Q: The target is a DUF736 domain-containing protein from Alphaproteobacteria.

Target sequence: MSSKLASLTKNDKDIFVGTLATMAVRTRISIVPNAKAHGDQPDYRIFANGDYEIGAAWKKMSETTGNEYLSVKMAAPELGAMAIYANVIALDQIGEDNVTHLMLWSAREPQASASQMAA

Starting binder: MLSVVERLKAAYAENPEAATRALAELLGEITGGDPLARRLLESSIFVLRNPDATPEQVRDELKFAAWLIETHPDPERLIAHVERRAAQ

The two are predicted to dock like this:
Amino acid sequence: MSSKLASLTKNDKDIFVGTLATMAVRTRISIVPNAKAHGDQPDYRIFANGDYEIGAAWKKMSETTGNEYLSVKMAAPELGAMAIYANVIALDQIGEDNVTHLMLWSAREPQASASQMAA
Amino acid sequence: MLSVVERLKAAYAENPEAATRALAELLGEITGGDPLARRLLESSIFVLRNPDATPEQVRDELKFAAWLIETHPDPERLIAHVERRAAQ
């Protein structure tokens, strides 16, 4: 089962654009290169509706495939109480409507709420 | 001069539990009362407390926490506090 959060198009300025779509939220997002990116700072910043910053991303290399991907961390009131983590991966072929990448939800923790509710 | 992220990584390497506890103590100050920043930093602390976190996950969360500290009006005070707690 896919946990797709967005279909993205990467343009020639290294900006990813698309629509973040969850059960509760449907909004345009952009993943924009961070102009002063350093090993210390995120490689990208993430905005909703053009100007509302919701998170950041870092370039990573998959240990299994060697392919580059983005590790995404984002939060907003509409996205729930905890940060959401996701991976942006390139498609093998350009998809419909020039989709080049998918943003897939990534579970970083074994349900923090489940741990708290185990009591 | 070391950056905030380099200093935070060094403090964590010195004493991971103490450095993480210091971040938790400073949560309100680092985030400046911003609910979004608070969610992001709480998530970082959760990962840093998880003994199963990979070295890569730890490095990512330390980079993120350092970024938040750098955006604070007084980043030196915050990072120095973490360094003091990690040293003892």

A: All structures and binding effects here are computed predictions, not measurements.

Q: Binder E61, in helix 4, forms a salt bridge with target K73 and hydrogen-bonds to and rests against target Y85. Would E61L hurt the binder's predicted grip?

A: Yes, it is expected to weaken binding, so the starting design remains the running best. No reliable pose emerges, but leucine can supply neither polar interaction, which likely explains the loss.

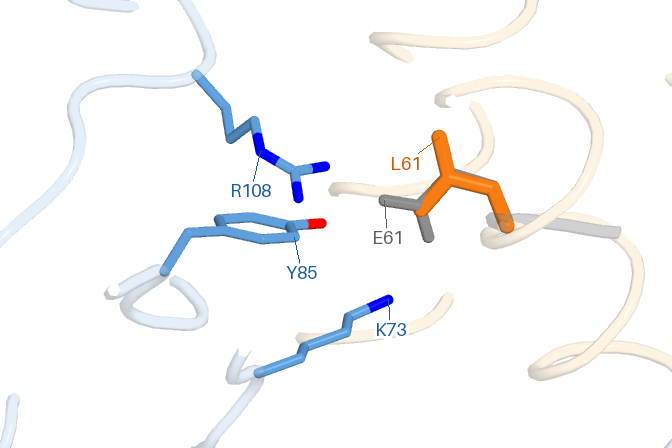
E61L overlaid on the earlier pose near target K73, Y85 and R108, with the old side chain gray, the new one orange and target residues blue. In every panel, a dashed line is a polar contact in that particular model; a bond that most other predictions lack is treated as absent in the text.

Q: Binder L40, in helix 3, lies against target K73, M74 and A75, with a backbone hydrogen bond to K73. Is L40D enhancing, neutral or detrimental for predicted affinity?

A: Detrimental. Its placement is uncertain, but burying a charge where leucine packed is probably costly.

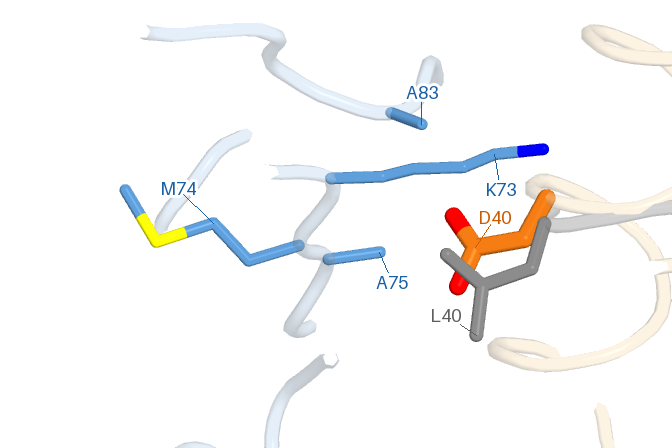
L40D overlaid on the earlier pose, with target K73, M74 and A75.

Q: Binder E56, in helix 4, pairs with target K60. I'm curious whether E56W leaves the target bound more firmly in the prediction.

A: No, less firmly. The binding geometry is unresolved, though losing the salt bridge is a plausible cause.

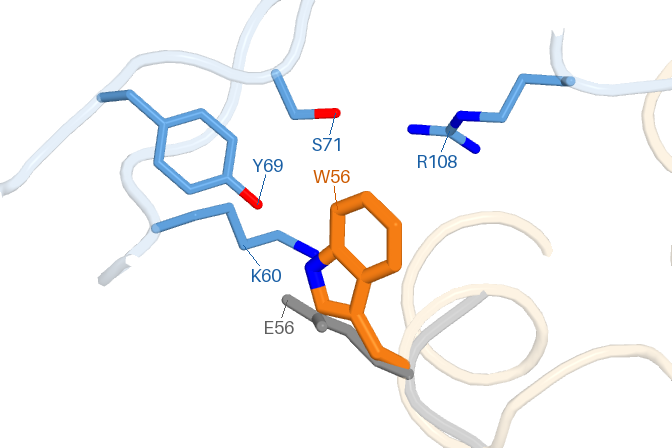
E56W overlaid on the earlier pose, with target K60, Y69 and R108.

Q: Binder S43 touches target A83 and Y85 and hydrogen-bonds to the A83 backbone. Binder F46 has no steady partner, and binder F64 meets target W58 and K73. Do S43G, F46R and F64M together undermine predicted binding?

A: Yes, they undermine it. Without a dependable pose, and with the edits combined, none can be singled out.

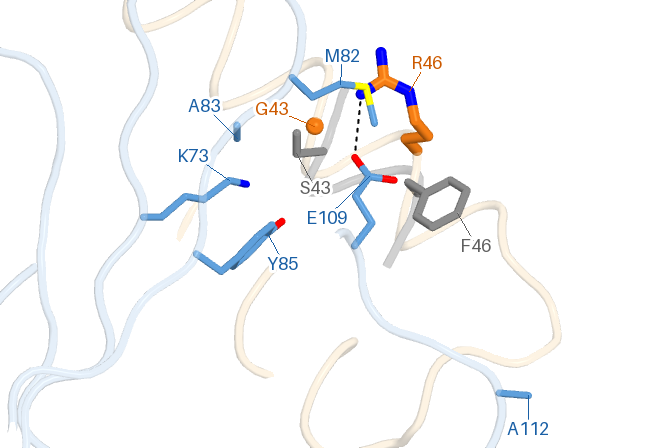
S43G and F46R, with target K73, M82, A83 and Y85.

Q: Would F46D alone, at that helix 3 position without a steady contact, hurt the modelled grip?

A: Yes, it should weaken binding. There is no trustworthy pose to explain why, though an acid might be unwelcome near target E109.

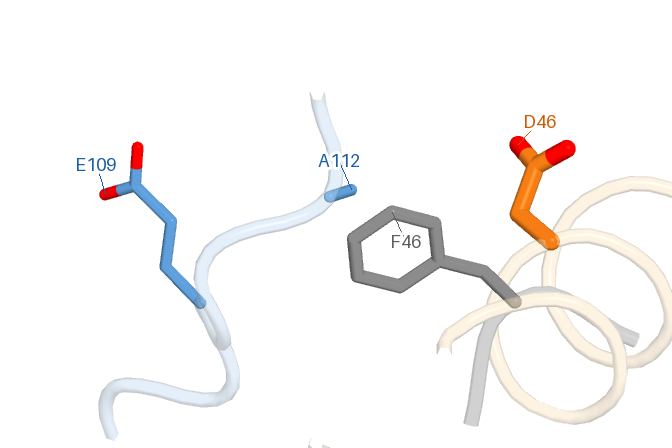
F46D, with target E109 and A112.

Q: Binder T71, in helix 4, also lacks a steady partner. How would you classify T71R for predicted affinity?

A: Strongly enhancing, and this design becomes the running best. R71 forms a salt bridge with target E53, which apparently outweighs sitting near the like charge of target R45.

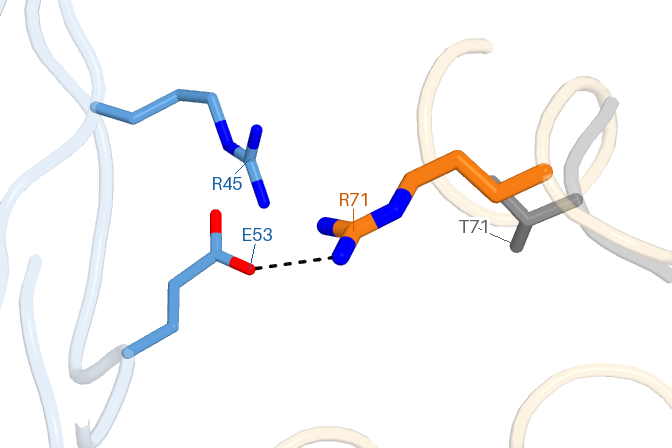
T71R, with target R45 and E53.

Q: Binder F64, in helix 4, rests on target W58 and K73. Is F64W predicted to hold the target more firmly than the running best does?

A: No, far less firmly. W64 keeps both partners and adds target A56. Among other shifts, binder L40 loses its packing against target M74 and A75, suggesting that the larger ring disturbs the neighboring fit.

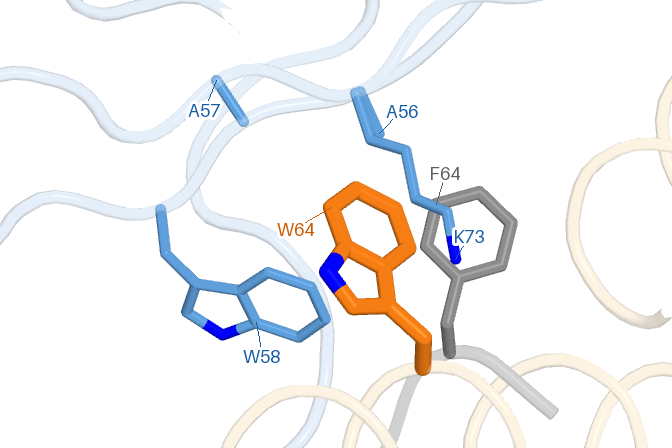
F64W, with target A56, W58 and K73.

Q: Binder E70, in helix 4, hydrogen-bonds to target Q41. Does E70Q undermine predicted binding?

A: Yes, severely. Q70 keeps that bond, while binder S3 gains one to target D40, and binder S43 and K63 lose packing against target A83 and D40. The negative charge may matter, but these contacts hardly explain so large a drop.

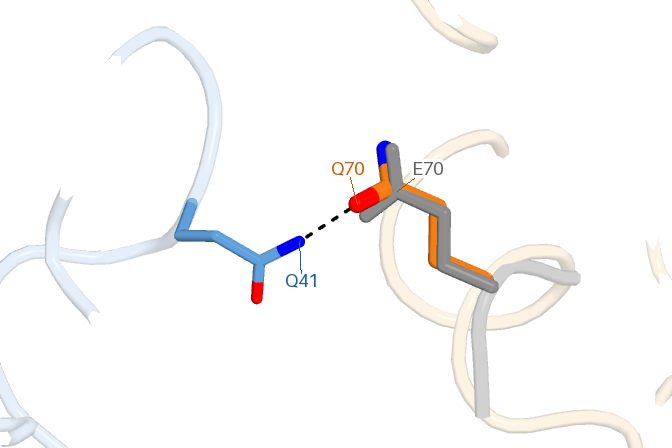
E70Q, with target Q41.

Q: Binder S3, in a loop, has no steady contact, V5 in helix 1 touches target D40, and binder F64 meets target W58 and K73. Would S3T, V5T and F64M together hurt the predicted grip?

A: No, they should improve it, and all three join T71R in the running best. T3 reaches target H38, while T5 and M64 keep their predecessors' partners. Binder R39 and D52 also pick up target A75 and P110, respectively. The gain cannot be assigned to any one edit.

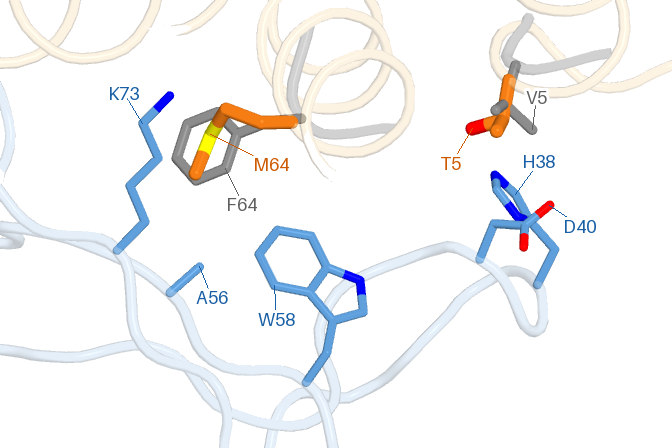
F64M and V5T, with target H38, D40, W58 and K73.

Q: Binder E70 now hydrogen-bonds to target H38 and Q41 and leans on H38. Is E70K enhancing, neutral or detrimental for computed affinity?

A: Detrimental. K70 lies against target D40 instead, and the binder's N-terminal contacts rearrange. Losing the hydrogen bonds along with the negative charge probably costs more than the new contacts return.

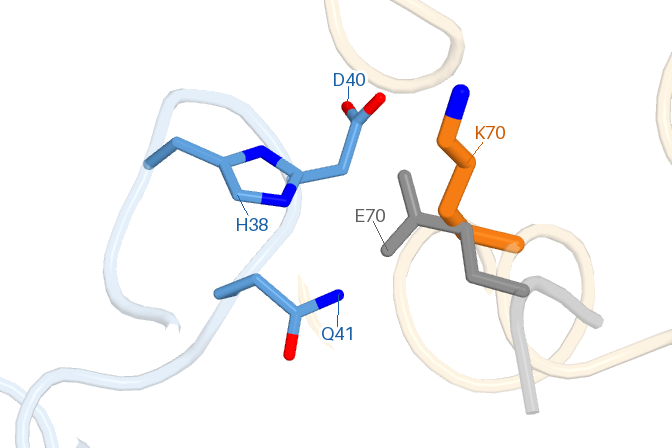
E70K, with target H38, D40 and Q41.

Q: Binder V4, in helix 1, makes no lasting contact. I wonder whether V4I gives firmer predicted binding.

A: No, about as firm, so it is not kept. Binder D52 loses touch with target P110, but I4 still has no steady partner, which likely explains the indifference.

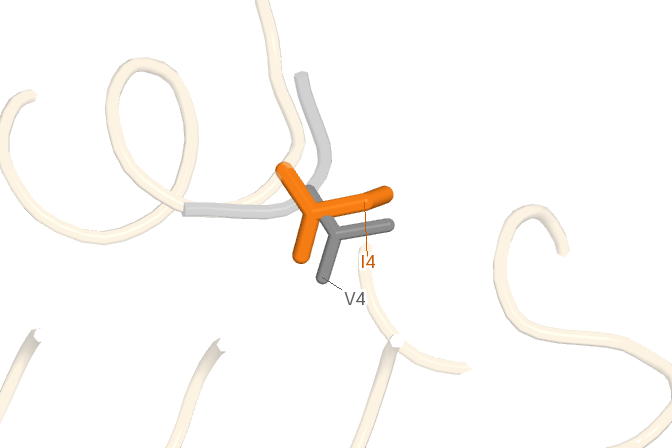
V4I, with no target residue close enough to draw.

Q: Binder L36 touches target A76 and P77, binder L40 sits along target K73 to A75, and binder Q57 grazes target R108 to P110. Do L36V, L40P and Q57K undermine predicted binding?

A: Yes, badly, and no clear binding arrangement emerges. Proline could disrupt helix 3, although this design does not isolate its effect.

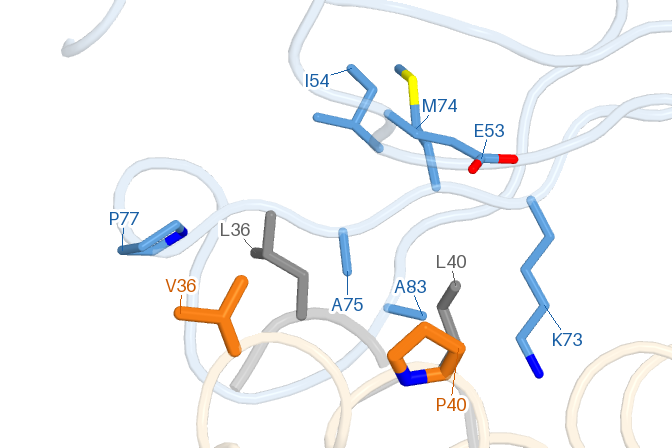
L36V and L40P overlaid on the earlier pose, with target I54, K73, M74, A75 and P77.

Q: Binder L40 has those same contacts, S44 hydrogen-bonds to target K73, and binder loop residue A53 brushes target P110. Would L40F, S44G and A53K hurt the modelled grip?

A: Yes, they should weaken it greatly. F40 keeps leucine's contacts and adds target G55, but G44 loses the hydrogen bond and binder K53 finds no steady partner. Crowding, the missing bond or glycine's flexibility in a helix could each contribute.

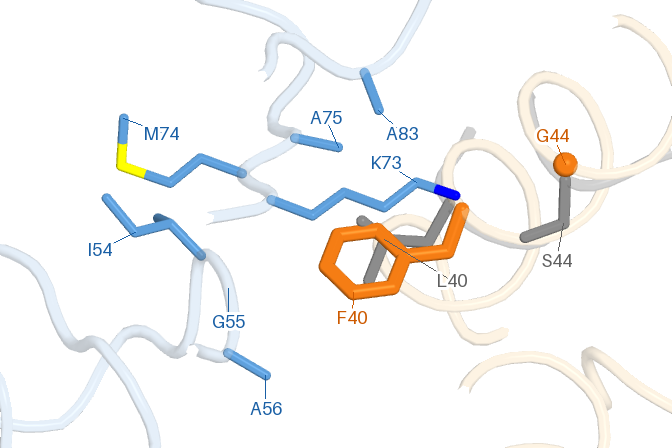
L40F and S44G, with target G55, K73, M74 and A75.

Q: Binder V47, in helix 3, only skims target Y85. How does V47I classify for predicted affinity?

A: Neutral, and it is not carried forward. I47 reaches target P110 as binder D52 loses it, perhaps an even trade.

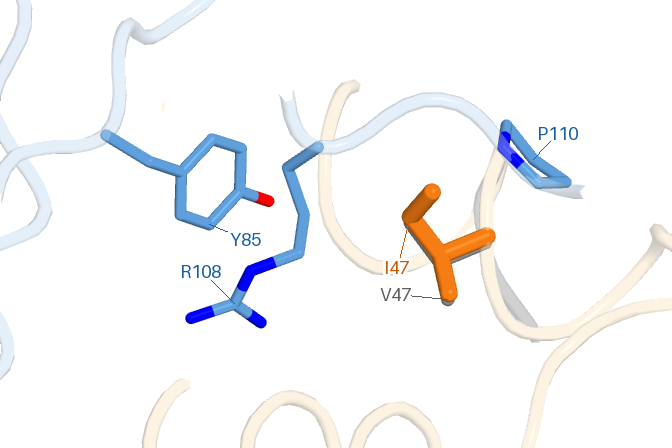
V47I, with target Y85, R108 and P110.

Q: Returning to binder E70 and its bonds to target H38 and Q41, is E70H expected to bind more firmly?

A: No, less firmly. Like lysine, H70 gives up those bonds and settles against target D40. Glutamine, lysine and histidine all remove the negative charge, suggesting that the carboxylate itself matters.

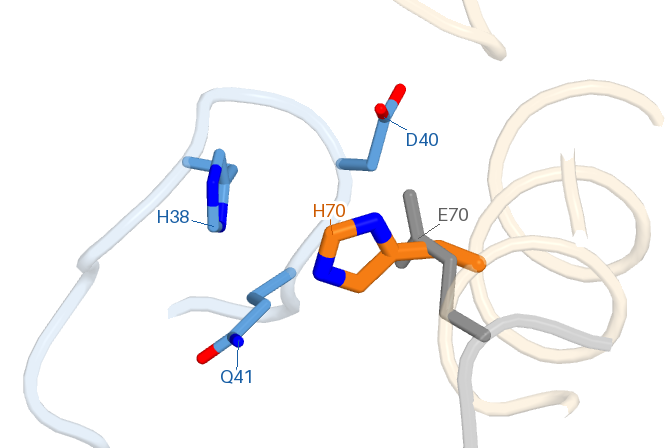
E70H, with target H38, D40 and Q41.

Q: In the running best, binder F46 rests on target M82. Does F46R undermine predicted binding?

A: No, it keeps pace, though the running best stays unchanged. R46 still touches target M82, while binder S43 switches its hydrogen bonding from target A83 to K73 and Y85. Arginine's long chain may stand in for the ring in a way that short, acidic aspartate cannot.

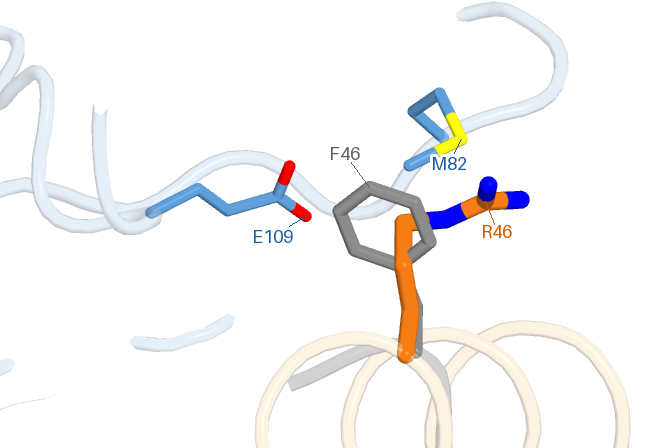
F46R, with target M82 and E109.

Q: Binder W67, in helix 4, covers target Q41, P42, R45 and A56. Would W67L hurt the predicted grip?

A: Yes, it should weaken binding sharply. L67 retains only target P42, so leucine seems too small to span this surface.

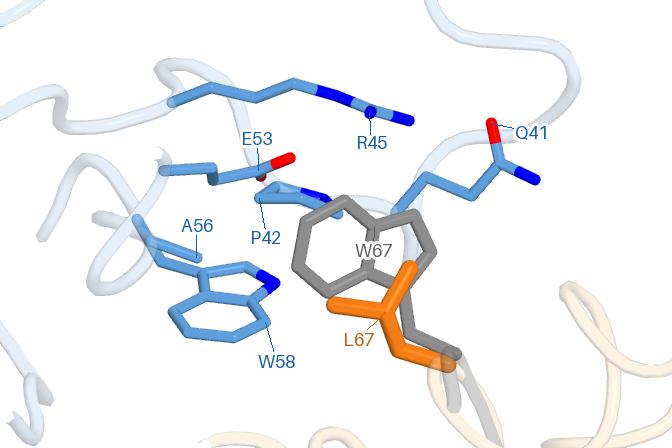
W67L, with target Q41, P42, R45 and A56.

Q: Binder L36, in helix 3, contacts target A76 and P77. Is L36V alone enhancing, neutral or detrimental for predicted affinity?

A: Enhancing, and it joins the running best. V36 nestles against target Y52, I54, A75 and A76, while binder P35 takes up target P77. The shorter, branched side chain may seat this part of the helix better. That points to L40P, Q57K or both as the trouble in the earlier combination.

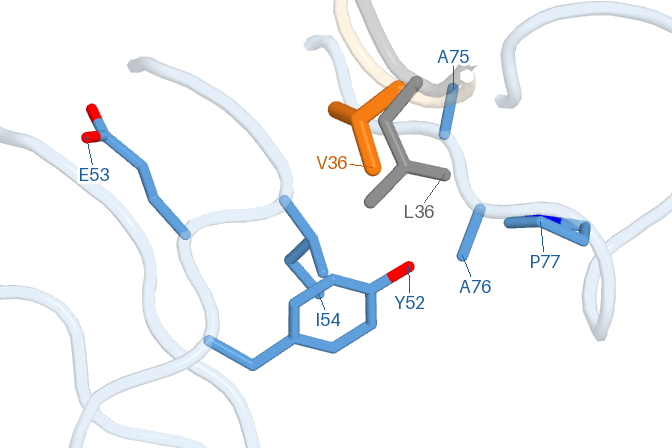
L36V, with target Y52, I54, A75, A76 and P77.

Q: Which design is best overall?

A: The one carrying S3T, V5T, L36V, F64M and T71R. It is predicted to bind far better than the start, with a confidently modelled interface.

Final binder: MLTVTERLKAAYAENPEAATRALAELLGEITGGDPVARRLLESSIFVLRNPDATPEQVRDELKMAAWLIERHPDPERLIAHVERRAAQ

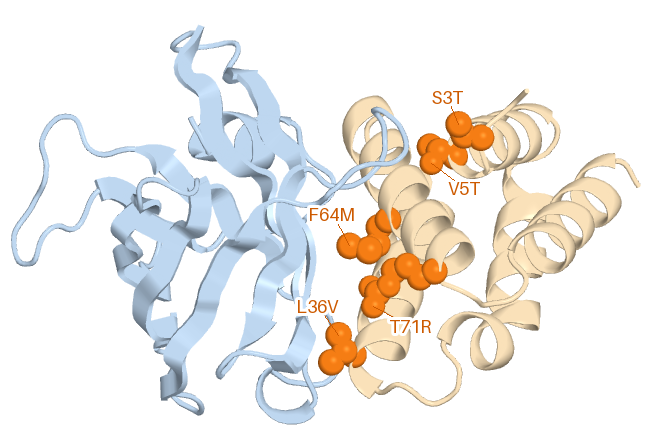
The whole final complex, with the target pale blue, the binder pale orange and side chains that differ from the start as orange spheres.

Q: What does this target want from a binder?

A: The predictions favor an interface carried by binder helices 3 and 4. On helix 4 they favor charged side chains: arginine at 71 facing target E53, and glutamates at 56, 61 and 70 facing target K60, K73 and the H38/Q41 loop, respectively. Binder position 67 does much better with broad tryptophan than with leucine, whereas 64 accommodates methionine or phenylalanine but disfavors tryptophan.

On helix 3, they favor compact valine at 36, beside target Y52 and I54, and leucine at 40, against target K73 to A75. Binder S43 and S44 supply hydrogen bonds, and T3 and T5 touch the target's H38 to D40 loop, though their individual contributions are unresolved. Binder positions 4 and 47 tolerate isoleucine, and 46 tolerates arginine.

The predictions argue against replacing those glutamates or placing aspartate at 40 or 46. Glycine or proline in helix 3 is also suspect, although that evidence comes only from combined edits.